The target is a FeoA domain protein from Clostridia, a member of a family associated with bacterial ferrous iron uptake. The site considered here is a patch of beta strands and their adjoining loops.

Target sequence: MKNIMKLSEVPVNYTAKIINNHLKGLPKQRLLDLGIIKGSKIYVLRKSAWGDPTAYFVKGTCIALRVEEANNIEVELWD

The binder is an antibody Fv, which starts as: VH: EVQLVESGGGLVQPGGSLRLSCAASGFTINNYAMDWVRQAPGKGLEWVADVPPRGGIEIYNQRFKGRFTLSVDRSKNTLYLQMNSLRAEDTAVYYCARLDQNQNGMDYWGQGTLVTVSS VL: DIQMTQSPSSLSASVGDRVTITCKASQDVYDFLAWYQQKPGKAPKLLIYSATSLETGVPSRFSGSGSGTDFTLTISSLQPEDFATYYCQQLLLPPLTFGQGTKVEIK

Computed backbone of the complex, before any changes:
Amino acid sequence: MKNIMKLSEVPVNYTAKIINNHLKGLPKQRLLDLGIIKGSKIYVLRKSAWGDPTAYFVKGTCIALRVEEANNIEVELWD
Amino acid sequence: EVQLVESGGGLVQPGGSLRLSCAASGFTINNYAMDWVRQAPGKGLEWVADVPPRGGIEIYNQRFKGRFTLSVDRSKNTLYLQMNSLRAEDTAVYYCARLDQNQNGMDYWGQGTLVTVSS
Amino acid sequence: DIQMTQSPSSLSASVGDRVTITCKASQDVYDFLAWYQQKPGKAPKLLIYSATSLETGVPSRFSGSGSGTDFTLTISSLQPEDFATYYCQQLLLPPLTFGQGTKVEIK
């Protein structure tokens, strides 16, 4: 049994696999338009010195997400 | 004390290949993100590529896609940059740098190694 | 790609002057910004990380300010050893682009 966690809880330099995206509205659509869906691998690149936002690498591109956005994405650790 | 020492630069003809080395001491290279940054003579700094700690996914500046490859030899605490299909515009000093991903800055740099691509 | 634009490209100032160098990002980079000093023939040296934090061993006359898209490096009282080229770098999204540099010359 693999542990489900929030994307915001994944440490810097770890890769996770997206299980569910609970975002609503435009933020959700933006991720879907980038091809970021269930099963996508997402790597945690860097965190702001103040803890928000965090930069991620996914689907060959980089995005920044705020904690409130990342809290709504369920993942499991990959590797 | 943290040190980074680049080597492997030299003169190479267009279309040639070269492998640069960055030997690290004073820290374990696998625990940090490691970057290559280059500087053409009289020009500014240009980011080349990053290898994250613990075997994460290498990230390349797209302008070098397919020509440059990063690798790490953990047993030698050494970062490598394999450069293929070299062009005159690749002539530069190549720096190895350590990226502190928690502070968002490249805190240690090597002295650089010069690559000259010329017929 | 996130473009980083520095101003001015070069400047001349006297010892004791207050010097400001600006860096503008083409999109929000939050506090993912560093400043470097580079003297001729040497590797860059980190001055400021996370936009405003002074790196260990860097004199307190250097300070960084700003967030988002507009950033400033300030030298409160220019010293002879501050003759160098200064670069900003965004560290939010690869490629981790540098500004084009600002050359500071001392009169």

Binder residues carry the prefix H: (heavy chain) or L: (light chain), target residues carry none, and numbering runs sequentially along each chain. Nothing here has been tested at the bench: structures and outcomes alike are computed. The starting design cannot be placed on the target with confidence.

## Step 1: L:L92Q

L:L92Q in CDR-L3 is a predicted loss relative to the start. A polar amide replaces a hydrophobic side chain, but neither version has a reliable pose to explain the result.

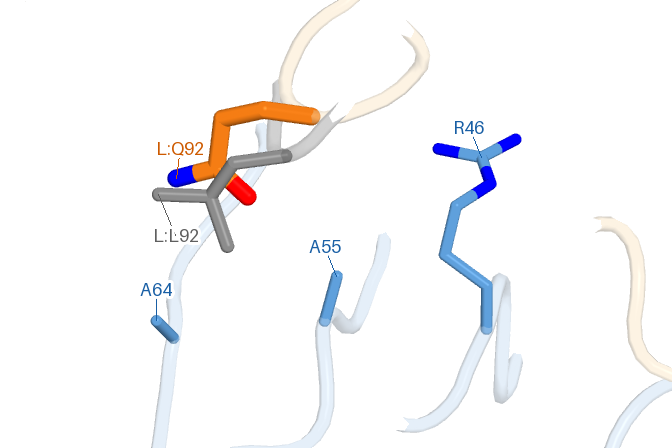
L:L92Q with Arg46, Ala55 and Ala64; close-ups show the old side chain in gray, the new one in orange and target residues in blue. Each close-up shows one of several predicted models, with close polar atoms joined by dashes; some don't hold up in repeat predictions, and the text doesn't count them.

## Step 2: L:S50D

L:S50D in CDR-L2 leaves predicted affinity about the same. The pose remains uncertain with the added negative charge, and the serine stays.

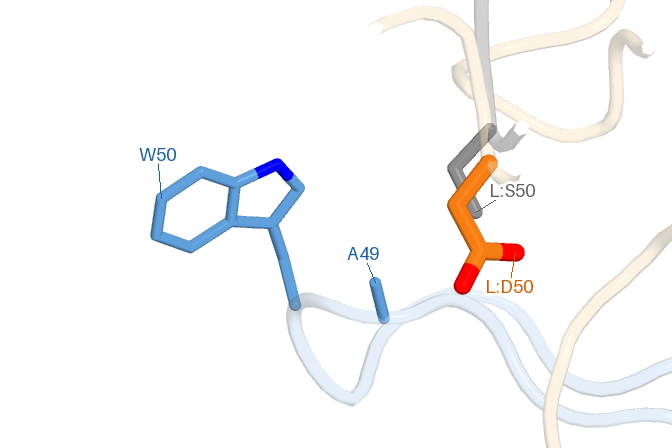
L:S50D with target residues Ala49 and Trp50.

## Step 3: H:R54Y

H:R54Y in CDR-H2 is roughly level with the start by the score. Trading a positive charge for an aromatic ring does not settle the placement, and the swap is not kept.

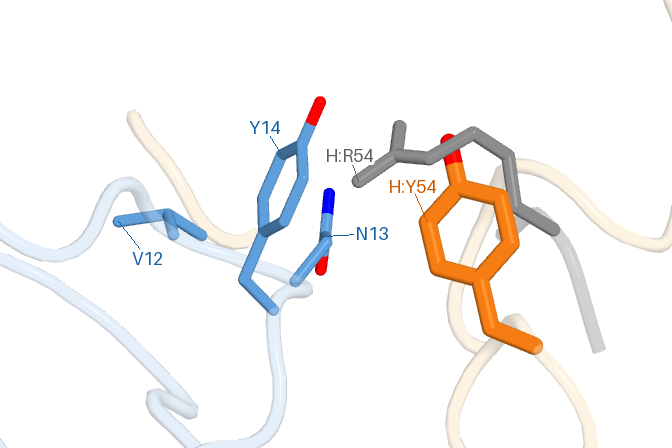
H:R54Y with Val12, Asn13 and Tyr14.

## Step 4: L:Y30R

L:Y30R in CDR-L1 is expected to hurt and is dropped. A flexible, charged side chain replaces a ring, though no contacts can yet be trusted to say why that matters.

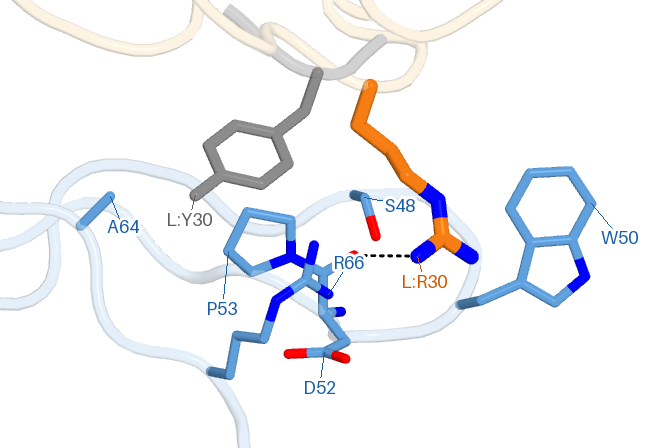
L:Y30R with target residues including Trp50, Pro53 and Arg66.

## Step 5: H:N104S/L:L91Y

H:N104S/L:L91Y makes little predicted difference. With a smaller side chain in CDR-H3 and a larger one in CDR-L3, the pose is still unresolved. The start remains the best design so far.

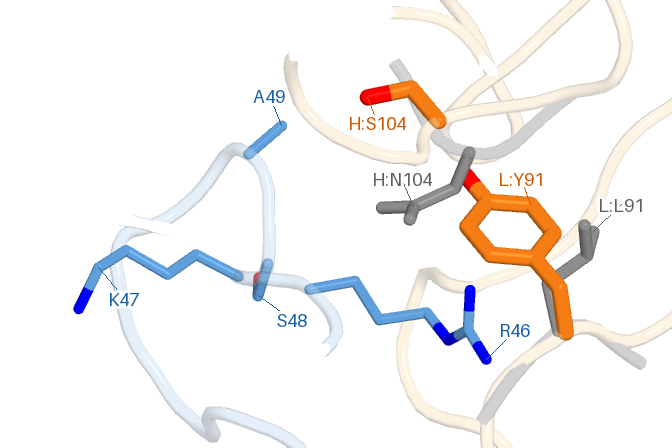
H:N104S/L:L91Y with Arg46, Lys47, Ser48 and Ala49.

## Step 6: H:Q103N

H:Q103N in CDR-H3 is a predicted gain and is carried forward. The Fv now has a credible pose, in which H:Asn103 hydrogen-bonds to Asn13 and the backbone of Leu45. It also rests against Arg46 and bonds to it through its own backbone. Asparagine offers the same amide as glutamine on a shorter arm, which may fit better against this strand.

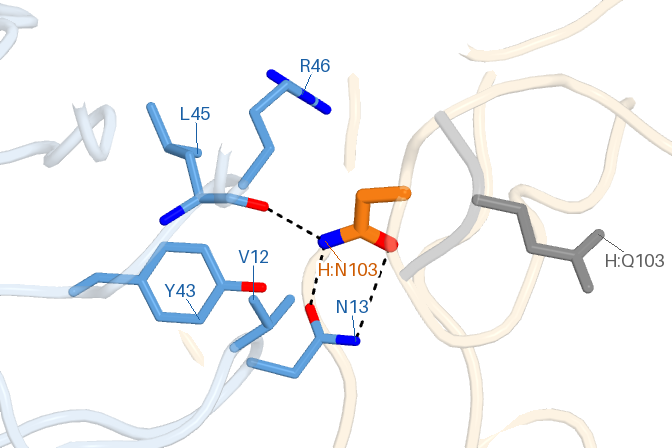
H:Q103N with Asn13, Leu45 and Arg46, the old binder superimposed on the new pose.

## Step 7: H:G56N/L:P94S

With H:G56N/L:P94S, predicted affinity increases sharply, and both swaps are kept. Position H:56 in CDR-H2 has no stable target contact before or after. In CDR-L3, L:Ser94 only grazes Cys62, where the proline packed against it.

The new contacts arise elsewhere in CDR-H2: the H:Pro53 backbone hydrogen-bonds to Tyr43, H:Ile57 meets the same tyrosine, and H:Ile59 meets Leu45. Meanwhile L:Leu91 stops packing against Arg46. Replacing glycine or proline alters backbone freedom, so the loops may be settling differently, but neither swap can be credited alone.

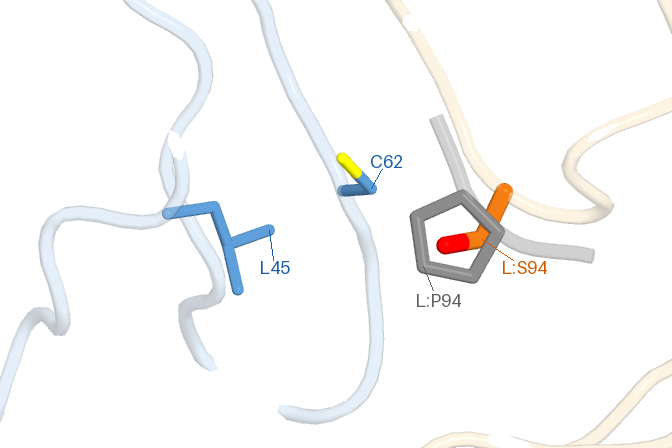
L:P94S with Leu45 and Cys62.

## Step 8: H:I57K

H:I57K in CDR-H2 is a large predicted loss, so the isoleucine stays. It lies against Tyr43 and Phe57, whereas lysine makes no lasting contact, probably because a charged tip suits this aromatic patch poorly. The H:Pro53 bond to Tyr43 also goes, as does packing against Leu45 and Ile63. New contacts, including those of H:Asn56 with Thr15 and Tyr43, do not compensate.

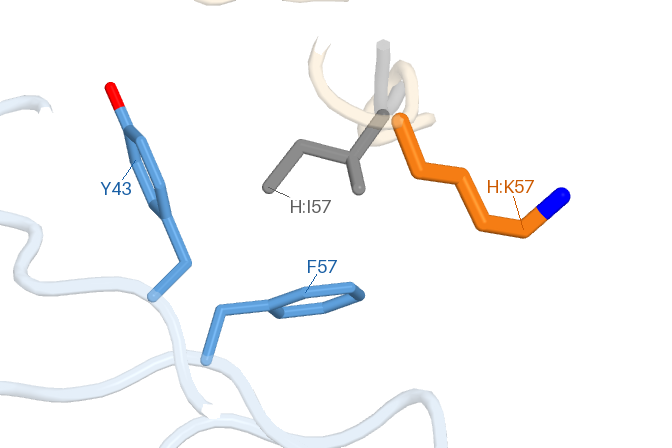
H:I57K with Tyr43 and Phe57.

## Step 9: L:L92F

L:L92F in CDR-L3 is inferior by the score and is set aside. Leucine lightly brushes Arg46, Pro53, Ala55, Cys62 and Ala64. Phenylalanine presses more firmly on the two alanines, but H:Ile59 loses Leu45 and L:Leu96 loses Arg46. The larger ring may gain its local contact by displacing other parts of the interface.

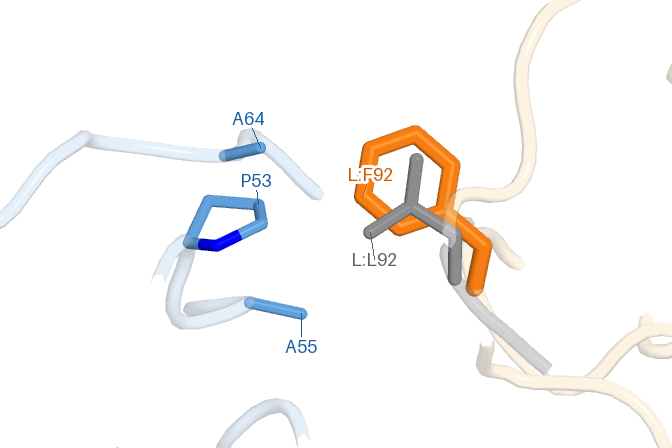
L:L92F with Pro53, Ala55 and Ala64.

## Step 10: L:Y30R

When L:Y30R is repeated on the best design so far, predicted affinity decreases steeply, and the tyrosine stays. Its ring lies against Pro53 and Arg66. Arginine keeps Pro53 and bonds to the Asp52 backbone but leaves Arg66, plausibly because like charges repel. L:Asp31 also loses its packing against Ser48, L:Leu96 parts from Arg46, and H:Asn103 no longer bonds to Asn13.

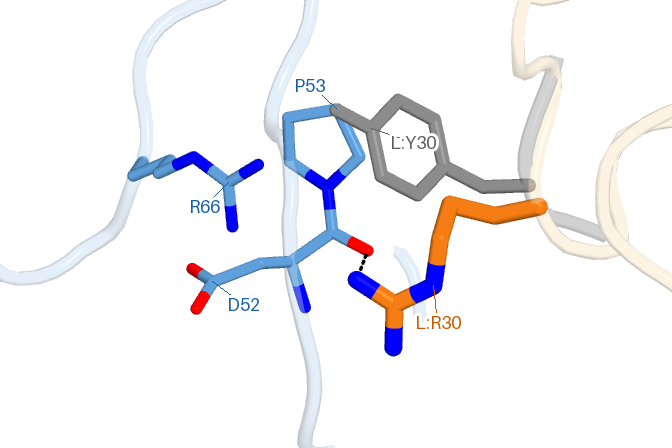
L:Y30R with Asp52, Pro53 and Arg66.

## Step 11: H:N103L/L:L93N

H:N103L/L:L93N is expected to hurt, and neither swap is retained. Leucine cannot reproduce the amide's hydrogen bonds to Asn13 and Leu45, and it loses touch with the target. In CDR-L3, L:Asn93 keeps Cys62 but gives up the hydrophobic contact with Ile63. H:Gln101 takes over contacts with Leu45 and Arg46, and H:Asn104 bonds to the Lys47 backbone, while H:Ile59 and L:Leu96 lose packing. Either swap, or both, could be responsible.

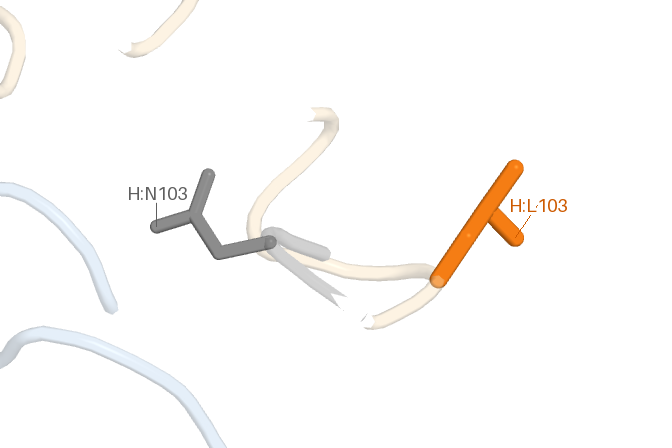
H:N103L, with the old binder superimposed on the new pose and no target residue near enough to draw.

## Step 12: L:S94L

L:S94L in CDR-L3 is predicted to be about neutral and is not adopted. Leucine packs against Phe57 and Cys62, where serine hardly reaches the latter, and L:Leu91 regains its packing against Arg46. These additions may be offset as H:Pro53 loses its bond to Tyr43, H:Ile59 leaves Leu45 and L:Leu96 leaves Arg46.

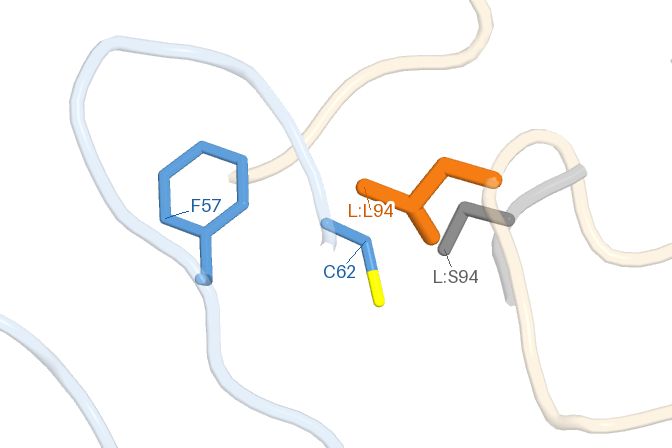
L:S94L with Phe57 and Cys62.

## Step 13: H:D100N

H:D100N in CDR-H3 brings a large predicted gain and joins the best design so far. Neither side chain contacts the target steadily, so the effect appears indirect. H:Pro52 now packs against Leu45, H:Asn104 bonds to the Lys47 backbone, and the L:Leu92 backbone bonds to Arg46. H:Asn103 gives up its bonds to Asn13 and Leu45. Removing a negative charge while keeping nearly the same shape may let the loop rearrange, though the contacts alone do not explain the size of the gain.

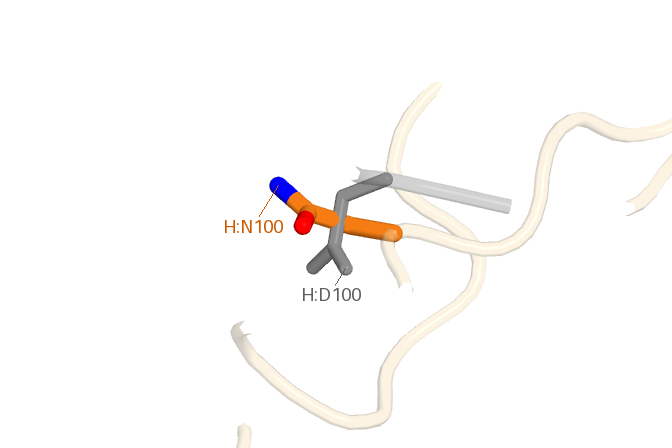
H:D100N, with no target residue close enough to show.

## Step 14: H:E58T

Predicted affinity is essentially unchanged by H:E58T in CDR-H2, and the glutamate stays. Neither residue engages the target consistently, which fits the lack of effect.

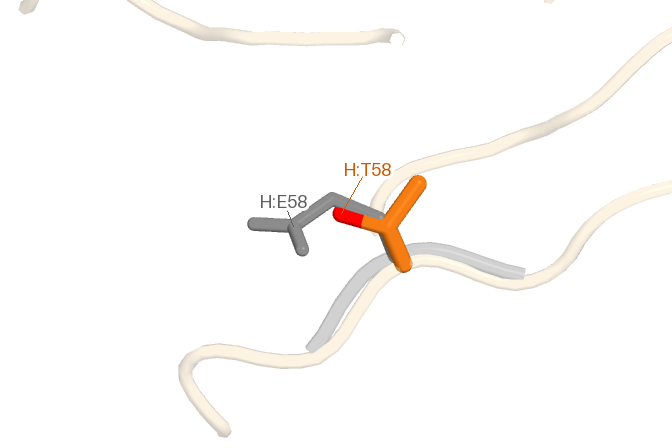
H:E58T, with no target residue within drawing range.

## Step 15: H:N31D

H:N31D in CDR-H1 about ties with the best design so far by the score and is not carried forward. The position makes no stable target contact in either form. A salt bridge appears between H:Arg54 and Asp79, without evident benefit.

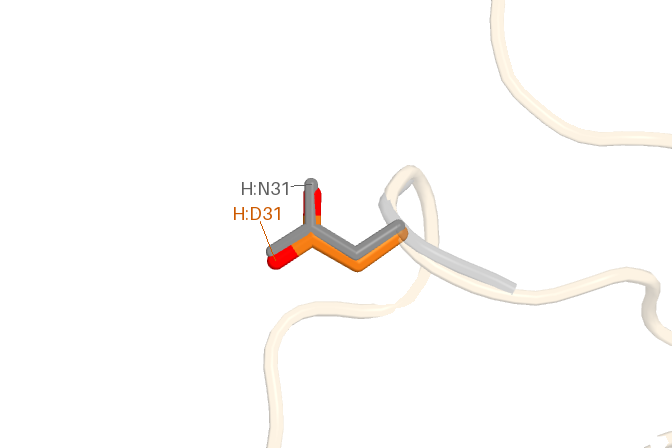
H:N31D, with no target residue near enough to appear.

## Step 16: H:I57T/L:L91F

H:I57T/L:L91F is far inferior by the score and is discarded. The smaller, more polar threonine keeps Phe57 but loses Tyr43. CDR-H2 also loses its backbone bond to Tyr43 and the packing of H:Pro52 and H:Ile59 against Leu45. L:Phe91 retains the backbone bond to Arg46 and adds packing there, and H:Asn103 recovers its hydrogen bonds. The resemblance to step 8 points toward position H:57, but the two swaps are not tested separately.

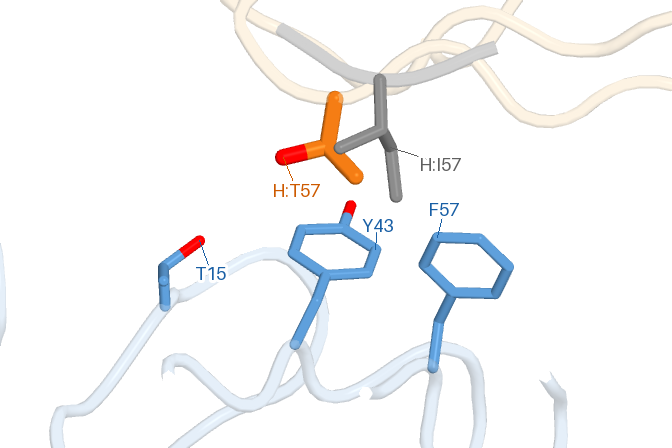
H:I57T with Thr15, Tyr43 and Phe57.

## The resulting design

The overall best design comes from step 13 and carries H:G56N/H:D100N/H:Q103N/L:P94S. It is far superior to the start by the score, and its interface is confidently modelled.

Final sequence: VH: EVQLVESGGGLVQPGGSLRLSCAASGFTINNYAMDWVRQAPGKGLEWVADVPPRGNIEIYNQRFKGRFTLSVDRSKNTLYLQMNSLRAEDTAVYYCARLNQNNNGMDYWGQGTLVTVSS VL: DIQMTQSPSSLSASVGDRVTITCKASQDVYDFLAWYQQKPGKAPKLLIYSATSLETGVPSRFSGSGSGTDFTLTISSLQPEDFATYYCQQLLLSPLTFGQGTKVEIK

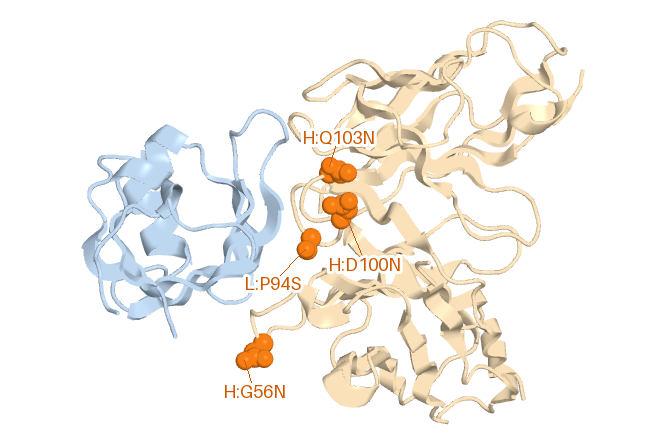
The whole final complex, with the target in pale blue, the binder in pale orange and side chains that differ from the start as orange spheres.

## What the target wants

The predictions favor hydrophobic cover over Tyr43, Leu45 and Phe57, supplied by H:Pro52, H:Ile57 and H:Ile59, with H:Pro53 and H:Arg54 adding hydrogen bonds to Tyr43 and Asn13. Both designs with a charged or polar residue at H:57 show large predicted losses.

On the light chain, they favor tyrosine over arginine at L:30, against Pro53 and Arg66, while L:Asp31 and L:Phe32 cover the loop around Ser48. Arg46 is held by the backbones of L:Leu91 and L:Leu92 and by packing from L:Phe32, L:Leu96 and H:Asn104. Leucine is preferred to both glutamine and phenylalanine at L:92, and L:Leu93 provides nonpolar contact with Cys62 and Ile63.

In CDR-H3, the predictions favor short, neutral amides at H:100 and H:103. The largest predicted gains come from swaps with little direct target contact, probably through loop positioning. Extra bulk at L:92 or L:94 that adds local packing while pulling H:Ile59 off Leu45 brings no predicted benefit and is best avoided.